# An antibody Fv against a UPF0033 domain-containing protein

The binder covers a largely helical surface on a UPF0033 domain-containing protein from unclassified Candidatus Rokubacteria. Nonpolar side chains share this surface with several lysines, an aspartate and a glutamine, and a loop adds a glutamate and a cysteine.

Target sequence: MDSPHQVLDCRDELCPGPVIKVAKTLKTLGLNQVLEVHATDPGVVPDMEALAKQTGQQILEVVQEPDRTRILIRRLR

Starting antibody: VH: DVQLKQSGPGLVQPSQSLSITCTVSGFSLSSYRFHWVRQSPGKGLEWLGVIERDGSPAYNAAFISRLTISKDNSKSQVFFKMNSLQANDTGIYYCGRVGVFWGIDYWGQGTSVTVSS VL: DIQMTQTTSSLSASLGDRVTISCRASQDIDDGLNWYQQKPDGTVKLLIYYADDLQSGVPSRFSGSGSGTDYSLTISNLEQEDIATYFCQQAYSLSMTFGGGTKLEIK

Predicted structure:
């Protein structure tokens, strides 16, 4: 399990806020570095899957917790 | 090939209802959100509402009292109905598939609507 | 609502020219900005997403730039098929809004 290089808090944000933040933050990471996203929007997982597919990144893990969703994304491009 | 094909009338009498069906192909309707947007001479492009992947709609506050958006995933169709049309509702109405950056990455061909007396 | 302003409503240019269309947001939209082309027959397509990313199938003579509140669409080497109206759209909030459009004509 890869440790995240950075954690990004998107809790209490609605679409499209988390996508914009994640896209911007991924550009600051090095290749193969991992971003951990925290979110509460019910639509966030499909949104991150679509973002990863469109931009060529990799979803490593999605963890549902009682008060948040955690998504690990590895930058490949 | 991704396609969005719109049906619907061109001429509507005042106070009548407008119904448009957007039939999609080349992708699964259940995997995407859909916007409805119109273009009018007075207000340009105007967002009307969206239908979420799970079928839950959200509407522009100015239209919420007379607008209904729904869909049928098994028929690959998104439905638009707006009641109580008046002359200033004249314009071109579009359905659009929502891309990852909240943009409309594929547009229907548009439905030209004229509201006349 | 976030207001999107395109101060130039129409623009004339010659084939081969380079043109720039401006768009300003009423607040910082953090690169959440899309550009659309509407042809005279009413067909609309996405050109640029996320301020400067080129949509698949769009010619490379189109490019986007800007940040914060100020964004631009540049068309290099204008071609006859570029006769269209160009719209910006903020993708920062749930309730999207559009600029008023810039109609491009070839003289």
């Amino acid at each position: 399990m890869d440790s995240p290089h950075q954690v990004l808090d998107c809790r209490d944000e609605l679409c499209p806020g988390p996508v914009i933040k994640v896209a911007k933050t991924l550009k600051t990471l090095g290749l193969n570095q991992v971003l951990e996203v925290h979110a509460t929007d019910p639509g966030v997982v499909p949104d991150m899957e679509a973002l990863a597919k469109q931009t060529g990144q990799q979803i490593l893990e999605v963890v549902q917790e009682p008060d948040r969703t955690r998504i690990l994304i590895r930058r490949l491009r | 090939d991704v396609q969005l094909k719109q049906s619907g009338p061109g001429l509507v009498q005042p106070s009548q209802s407008l119904s448009i069906t957007c039939t999609v192909s080349g992708f699964s309707l259940s995997s995407y959100r859909f916007h409805w947007v119109r273009q009018s001479p007075g207000k340009g492009l105007e967002w009307l509402g969206v239908i979420e992947r799970d079928g839950s709609p959200a509407y522009n506050a100015a239209f919420i009292s007379r607008l209904t958006i729904s869909k049928d995933n098994s028929k690959s169709q998104v439905f638009f109905k707006m009641n109580s049309l008046q002359a200033n509702d004249t314009g071109i109405y579009y359905c659009g598939r929502v891309g990852v950056f909240w943009g409309i990455d594929y547009w229907g061909q548009g439905t030209s609507v004229t509201v006349s007396s | 609502d976030i207001q999107m302003t395109q101060t130039t409503s129409s623009l004339s240019a010659s084939l081969g020219d380079r043109v720039t269309i401006s768009c300003r947001a009423s607040q910082d939209i953090d690169d959440g900005l899309n550009w659309y082309q509407q042809k005279p027959d009413g067909t609309v397509k996405l050109l640029i997403y996320y301020a400067d990313d080129l949509q698949s199938g769009v010619p490379s003579r189109f490019s986007g730039s800007g940040s914060g509140t100020d964004y631009s669409l540049t068309i290099s080497n204008l071609e006859q098929e570029d006769i269209a109206t160009y719209f910006c759209q903020q993708a920062y909030s749930l309730s999207m809004t559009f600029g008023g459009g810039t109609k491009l004509e070839i003289k």

All structures and binding changes here are computed from predicted interfaces, not measured. Residues are numbered sequentially along each chain, not by an antibody scheme. Each variant is compared with the baseline, the best design so far.

## The CDR3 loops and the nonpolar patch

Gain, loss or no change from light-chain serine 93 to glycine? A large predicted loss. This CDR-L3 serine only grazes target Pro16, yet with glycine the antibody has no reliably modelled position on the target. So faint a contact does not explain the loss, though glycine may make the loop too flexible.

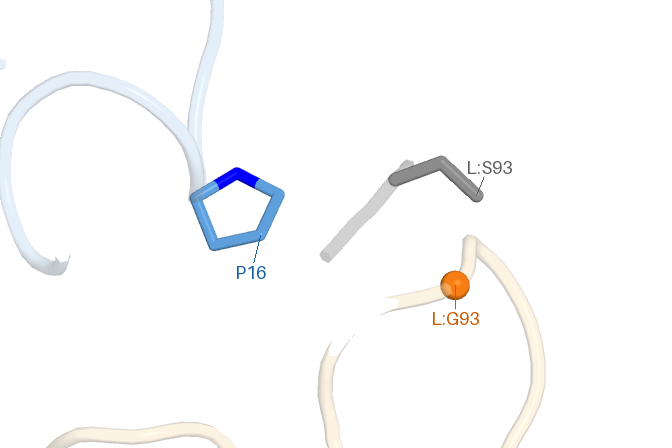
Light-chain serine 93 to glycine beside target Pro16, with the old side chain gray, the new one orange and target residues blue. Only one of the repeated predictions is pictured each time, with dashes for its possible hydrogen bonds; the text follows the consensus of the predictions, so the two can differ.

How does heavy-chain phenylalanine 101 to leucine affect recognition of the target? Predicted recognition suffers greatly. The CDR-H3 ring rests against target Val19, Ala23 and Leu51, whereas leucine yields no convincing complex. Leucine is also hydrophobic, which suggests that this patch needs the size and flat shape of the ring.

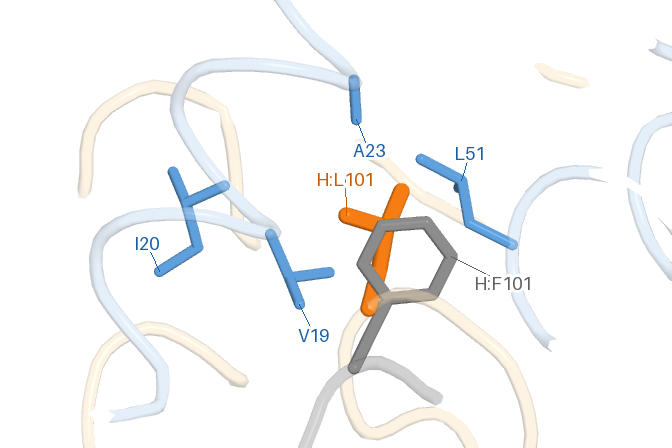
Heavy-chain phenylalanine 101 to leucine, with target Val19, Ile20, Ala23 and Leu51.

Is heavy-chain phenylalanine 101 to serine harmful or helpful to the complex? Very harmful, by prediction. Again the antibody cannot be placed with confidence. A small polar side chain probably leaves uncovered the nonpolar surface that phenylalanine buries.

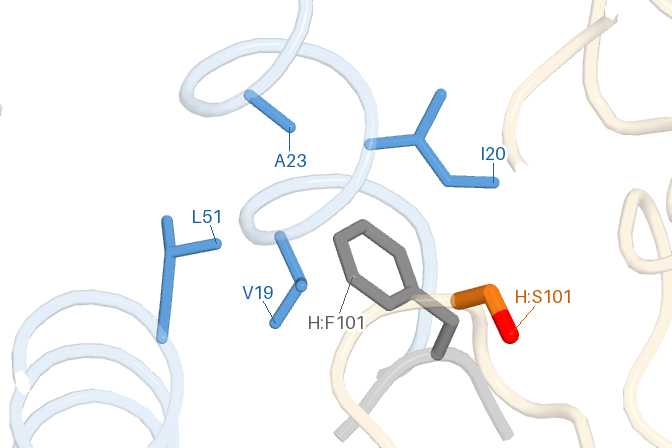
Heavy-chain phenylalanine 101 to serine, with target Val19, Ile20, Ala23 and Leu51.

## Charged positions in CDR-H1, CDR-H2 and CDR-L2

Does heavy-chain arginine 33 to histidine bring a gain, a loss or no change? A large computed loss. This CDR-H1 arginine lies against target Cys15 and forms a salt bridge, a pairing of opposite charges, with target Asp47. Histidine gives no dependable binding arrangement, plausibly because it is shorter and mostly uncharged.

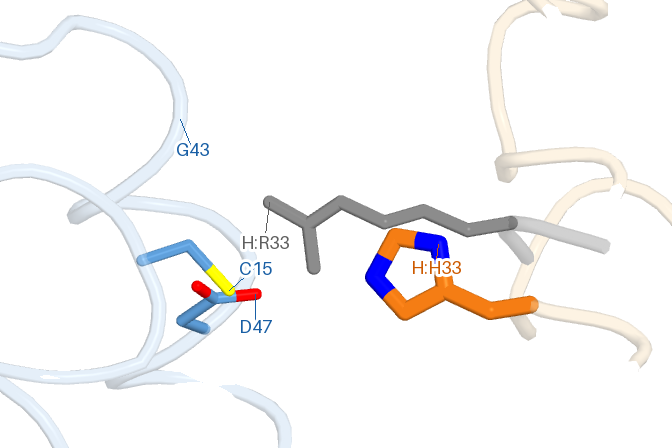
Heavy-chain arginine 33 to histidine, with target Cys15, Gly43 and Asp47.

What does heavy-chain arginine 53 to lysine do to recognition? Modelled recognition suffers. At this CDR-H2 position, lysine keeps both the packing against target Pro46 and the salt bridge to target Asp47, and heavy-chain Phe101 even adds contact with target Ile20. The contacts therefore do not explain the decline, although arginine's broader charged group may suit the aspartate better.

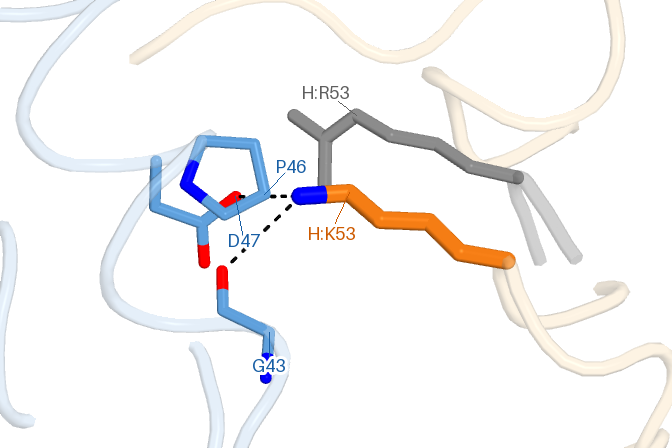
Heavy-chain arginine 53 to lysine, with target Gly43, Pro46 and Asp47.

Does light-chain aspartate 53 to glutamine harm or help the complex? It is predicted to help, and this variant becomes the baseline. Neither residue at this CDR-L2 position makes lasting contact with the target, but heavy-chain Phe101 now also meets target Thr55. The benefit seems indirect, perhaps because removing a charge alters how the loops settle.

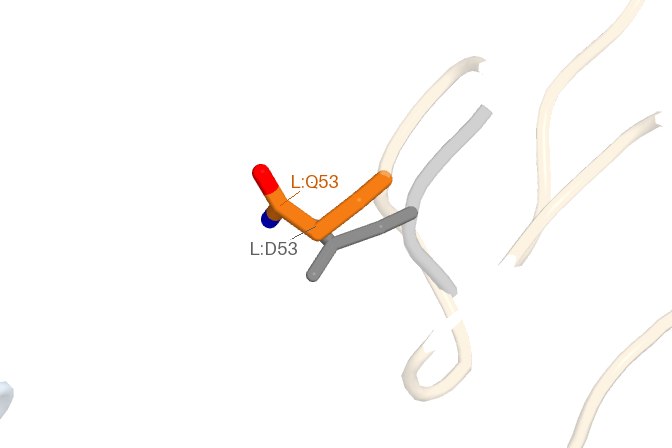
Light-chain aspartate 53 to glutamine, with no target residue near enough to draw.

Gain, loss or no change from heavy-chain arginine 53 to proline? A large loss in predicted binding. Arginine engages target Pro46 and Asp47, while the variant finds no trustworthy fit. Proline cannot form the salt bridge, and its rigid backbone may also distort CDR-H2.

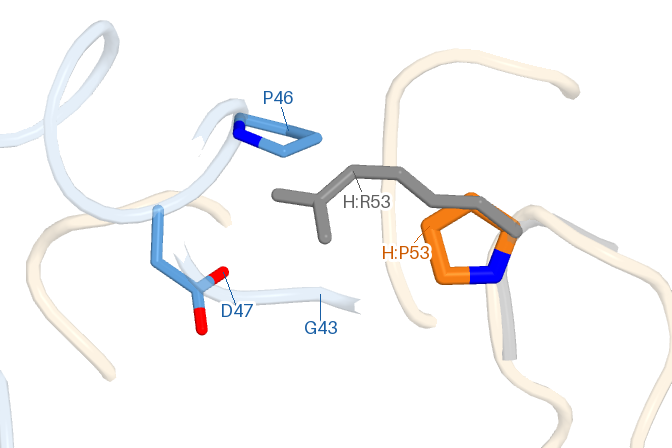
Heavy-chain arginine 53 to proline, laid onto the earlier design's pose, with target Gly43, Pro46 and Asp47.

## CDR-L1 and the target's lysines

How does recognition respond to light-chain aspartate 30 to tyrosine? Predicted recognition improves, and the substitution joins the baseline. A salt bridge from CDR-L1 to target Lys24 gives way to packing against target Lys21 and Lys24. Lysine has a long hydrocarbon stem beneath its charge, and an aromatic ring can lie along it.

The wider interface shifts too. Light-chain Asp31 now touches target Lys24, light-chain Tyr50 hydrogen-bonds to the backbone of target Ile20, and the backbones of light-chain Tyr92 and target Gly17 share a hydrogen bond. In exchange, heavy-chain Arg53 leaves target Pro46, heavy-chain Phe101 leaves target Val19, and light-chain Tyr49 loses its hydrogen bond to target Gln54. The gain may reflect this whole rearrangement.

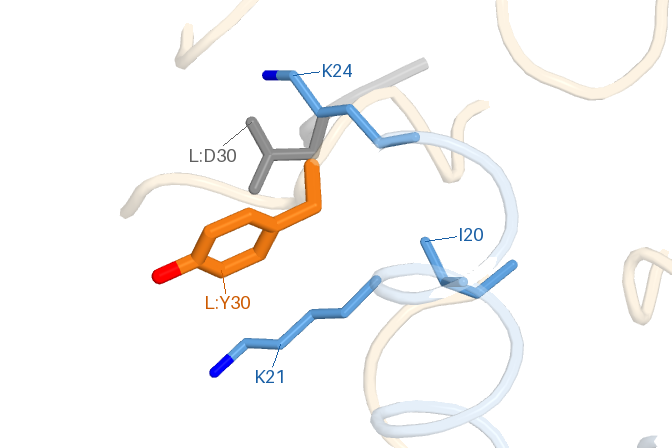
Light-chain aspartate 30 to tyrosine, with target Ile20, Lys21 and Lys24.

Is light-chain tyrosine 30 to methionine harmful or helpful? Neither; it is computed to be roughly neutral, so tyrosine stays. Methionine lies against target Lys24 but not Lys21, and the contacts just gained by light-chain Asp31, Tyr50 and Tyr92 disappear. Meanwhile heavy-chain Phe101 recovers target Val19, and light-chain Tyr49 both touches and hydrogen-bonds to target Gln54. The two arrangements appear to be worth about the same.

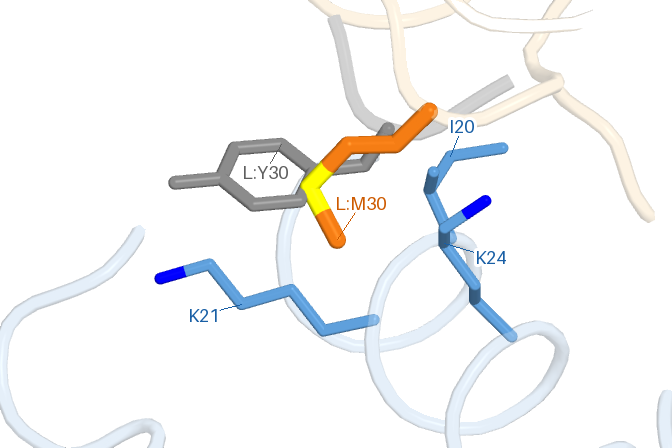
Light-chain tyrosine 30 to methionine, with target Ile20, Lys21 and Lys24.

## CDR-H3 and the CDR1 loops

Is heavy-chain phenylalanine 101 to tryptophan a gain, a loss or no change? A large modelled loss. In the baseline, phenylalanine contacts target Ala23, Leu51 and Thr55. Tryptophan keeps only Leu51, and neighbouring heavy-chain Trp102 loses target Cys15. Since smaller replacements also fare badly, the site seems to select for shape more than bulk.

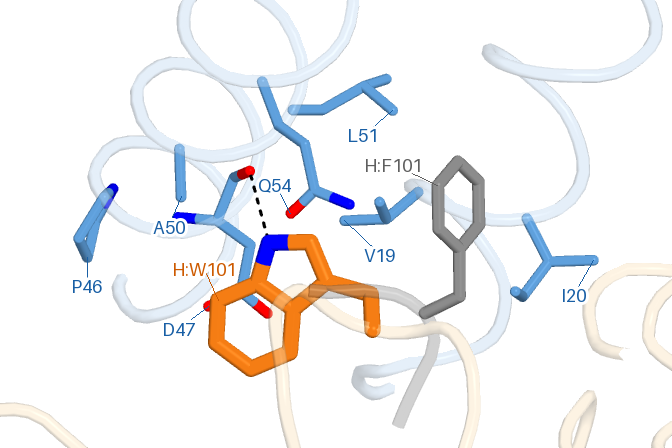
Heavy-chain phenylalanine 101 to tryptophan, with target Val19, Ile20, Pro46, Asp47, Ala50, Leu51 and Gln54.

What happens to recognition with light-chain aspartate 31 to glycine? It is predicted to suffer badly. This CDR-L1 aspartate rests against target Lys24, while glycine holds no stable contact, and light-chain Tyr50 loses its hydrogen bond to the backbone of target Ile20. Removing a negative charge beside the lysines and loosening the loop could both contribute.

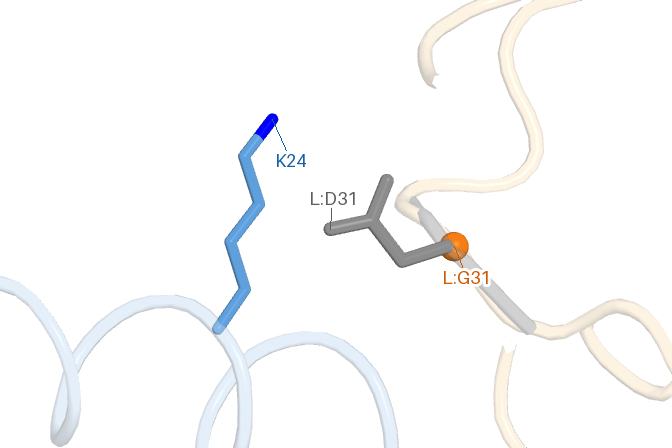
Light-chain aspartate 31 to glycine, with target Lys24.

Does heavy-chain arginine 33 to tyrosine harm or help the complex? The predicted harm is large. The salt bridge to target Asp47 is replaced by a glancing touch. Together with the histidine variant, this suggests that a ring cannot stand in for a long, positively charged side chain here.

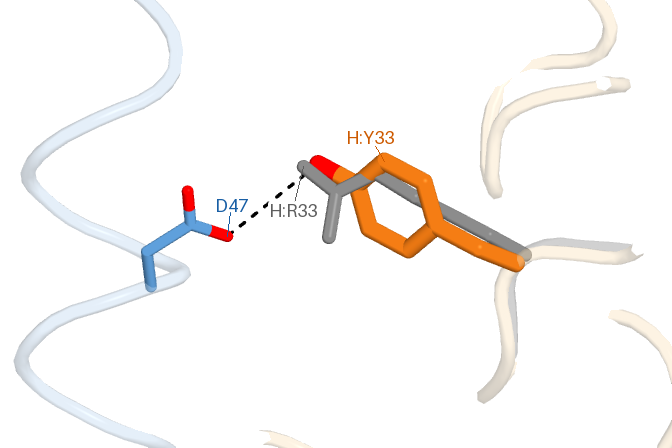
Heavy-chain arginine 33 to tyrosine, with target Asp47.

Gain, loss or no change from heavy-chain valine 100 to serine? Essentially no predicted change, so valine remains. This CDR-H3 valine sits against target Ala50, Leu51 and Gln54. Serine instead hydrogen-bonds to that glutamine, while heavy-chain Trp102 loses target Cys15. The new polar bond may offset the lost packing.

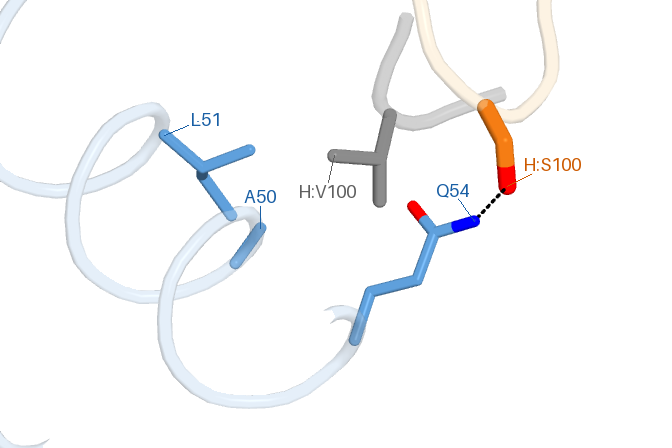
Heavy-chain valine 100 to serine, with target Ala50, Leu51 and Gln54.

How does light-chain tyrosine 30 to histidine affect recognition? Computed recognition suffers greatly. Where tyrosine lies along target Lys21 and Lys24, histidine only brushes target Ile20 and Lys24. Light-chain Asp31 also loses its packing against Lys24, although light-chain Tyr49 regains its hydrogen bond to target Gln54. Since methionine is tolerated, nonpolar contact with a lysine stem probably matters more than having a ring.

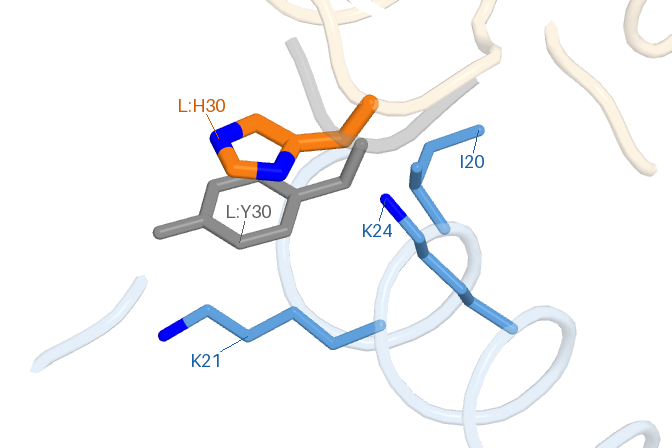
Light-chain tyrosine 30 to histidine, with target Ile20, Lys21 and Lys24.

Is heavy-chain isoleucine 104 to methionine harmful or helpful to the complex? Helpful, by prediction, and the substitution is carried forward. Neither side chain at this CDR-H3 position consistently reaches the target, so contacts do not explain the gain. Unbranched methionine might support the loop better from within.

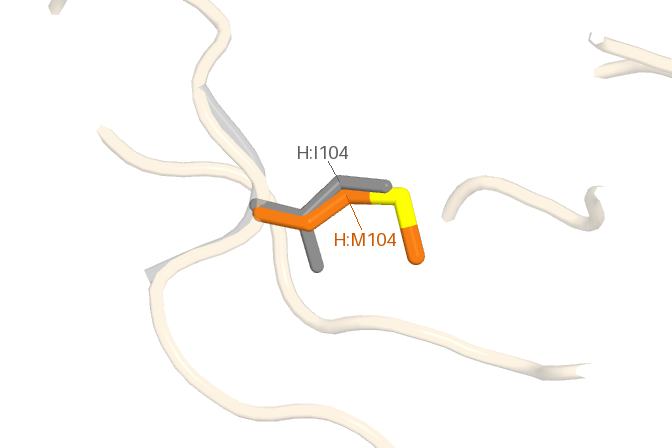
Heavy-chain isoleucine 104 to methionine, with no target residue near enough to draw.

## The whole interface

The best design combines light-chain aspartate 53 to glutamine, light-chain aspartate 30 to tyrosine and heavy-chain isoleucine 104 to methionine. Its predicted binding is far better than that of the starting antibody, and its interface is modelled with confidence.

Final antibody: VH: DVQLKQSGPGLVQPSQSLSITCTVSGFSLSSYRFHWVRQSPGKGLEWLGVIERDGSPAYNAAFISRLTISKDNSKSQVFFKMNSLQANDTGIYYCGRVGVFWGMDYWGQGTSVTVSS VL: DIQMTQTTSSLSASLGDRVTISCRASQDIYDGLNWYQQKPDGTVKLLIYYADQLQSGVPSRFSGSGSGTDYSLTISNLEQEDIATYFCQQAYSLSMTFGGGTKLEIK

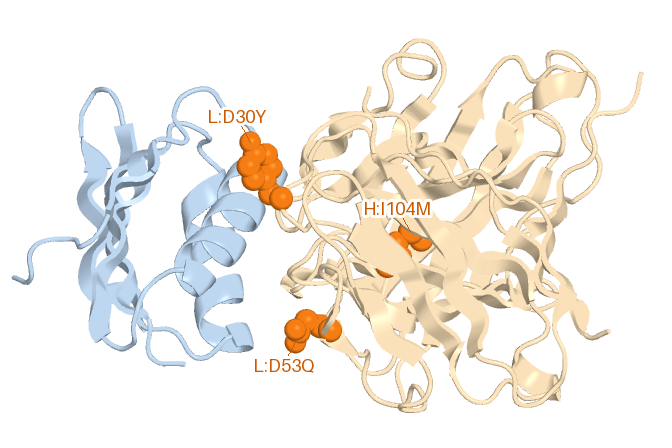
The whole final complex, with the target pale blue, the binder pale orange and the side chains that differ from the start as orange spheres.

On the target's nonpolar patch, the predictions favor heavy-chain Phe101 against Ala23, Leu51 and Thr55. Beside it, heavy-chain Trp102 covers target Cys15, Pro16, Val19 and Asp47, and heavy-chain position 100 accepts either valine's packing or serine's hydrogen bond. Near target Asp47 they favor arginine at heavy-chain positions 33 and 53, although only Arg33 keeps a steady salt bridge in the final complex.

Along the target's lysines, the predictions favor packing combined with negative charge. Tyrosine or methionine supplies the packing at light-chain position 30, and light-chain Asp31 forms salt bridges to target Lys24 and Lys27 in the final design. Light-chain Tyr50 and Tyr92 hydrogen-bond to the target backbone and light-chain Met96 meets target Pro16, though these residues, like heavy-chain Trp102, are untested by substitution. Away from direct contact, light-chain Gln53 and heavy-chain Met104 are preferred.

The predictions disfavor making heavy-chain Phe101 smaller or larger, replacing either of those arginines, placing histidine at light-chain position 30, and introducing glycine at light-chain position 31 or 93.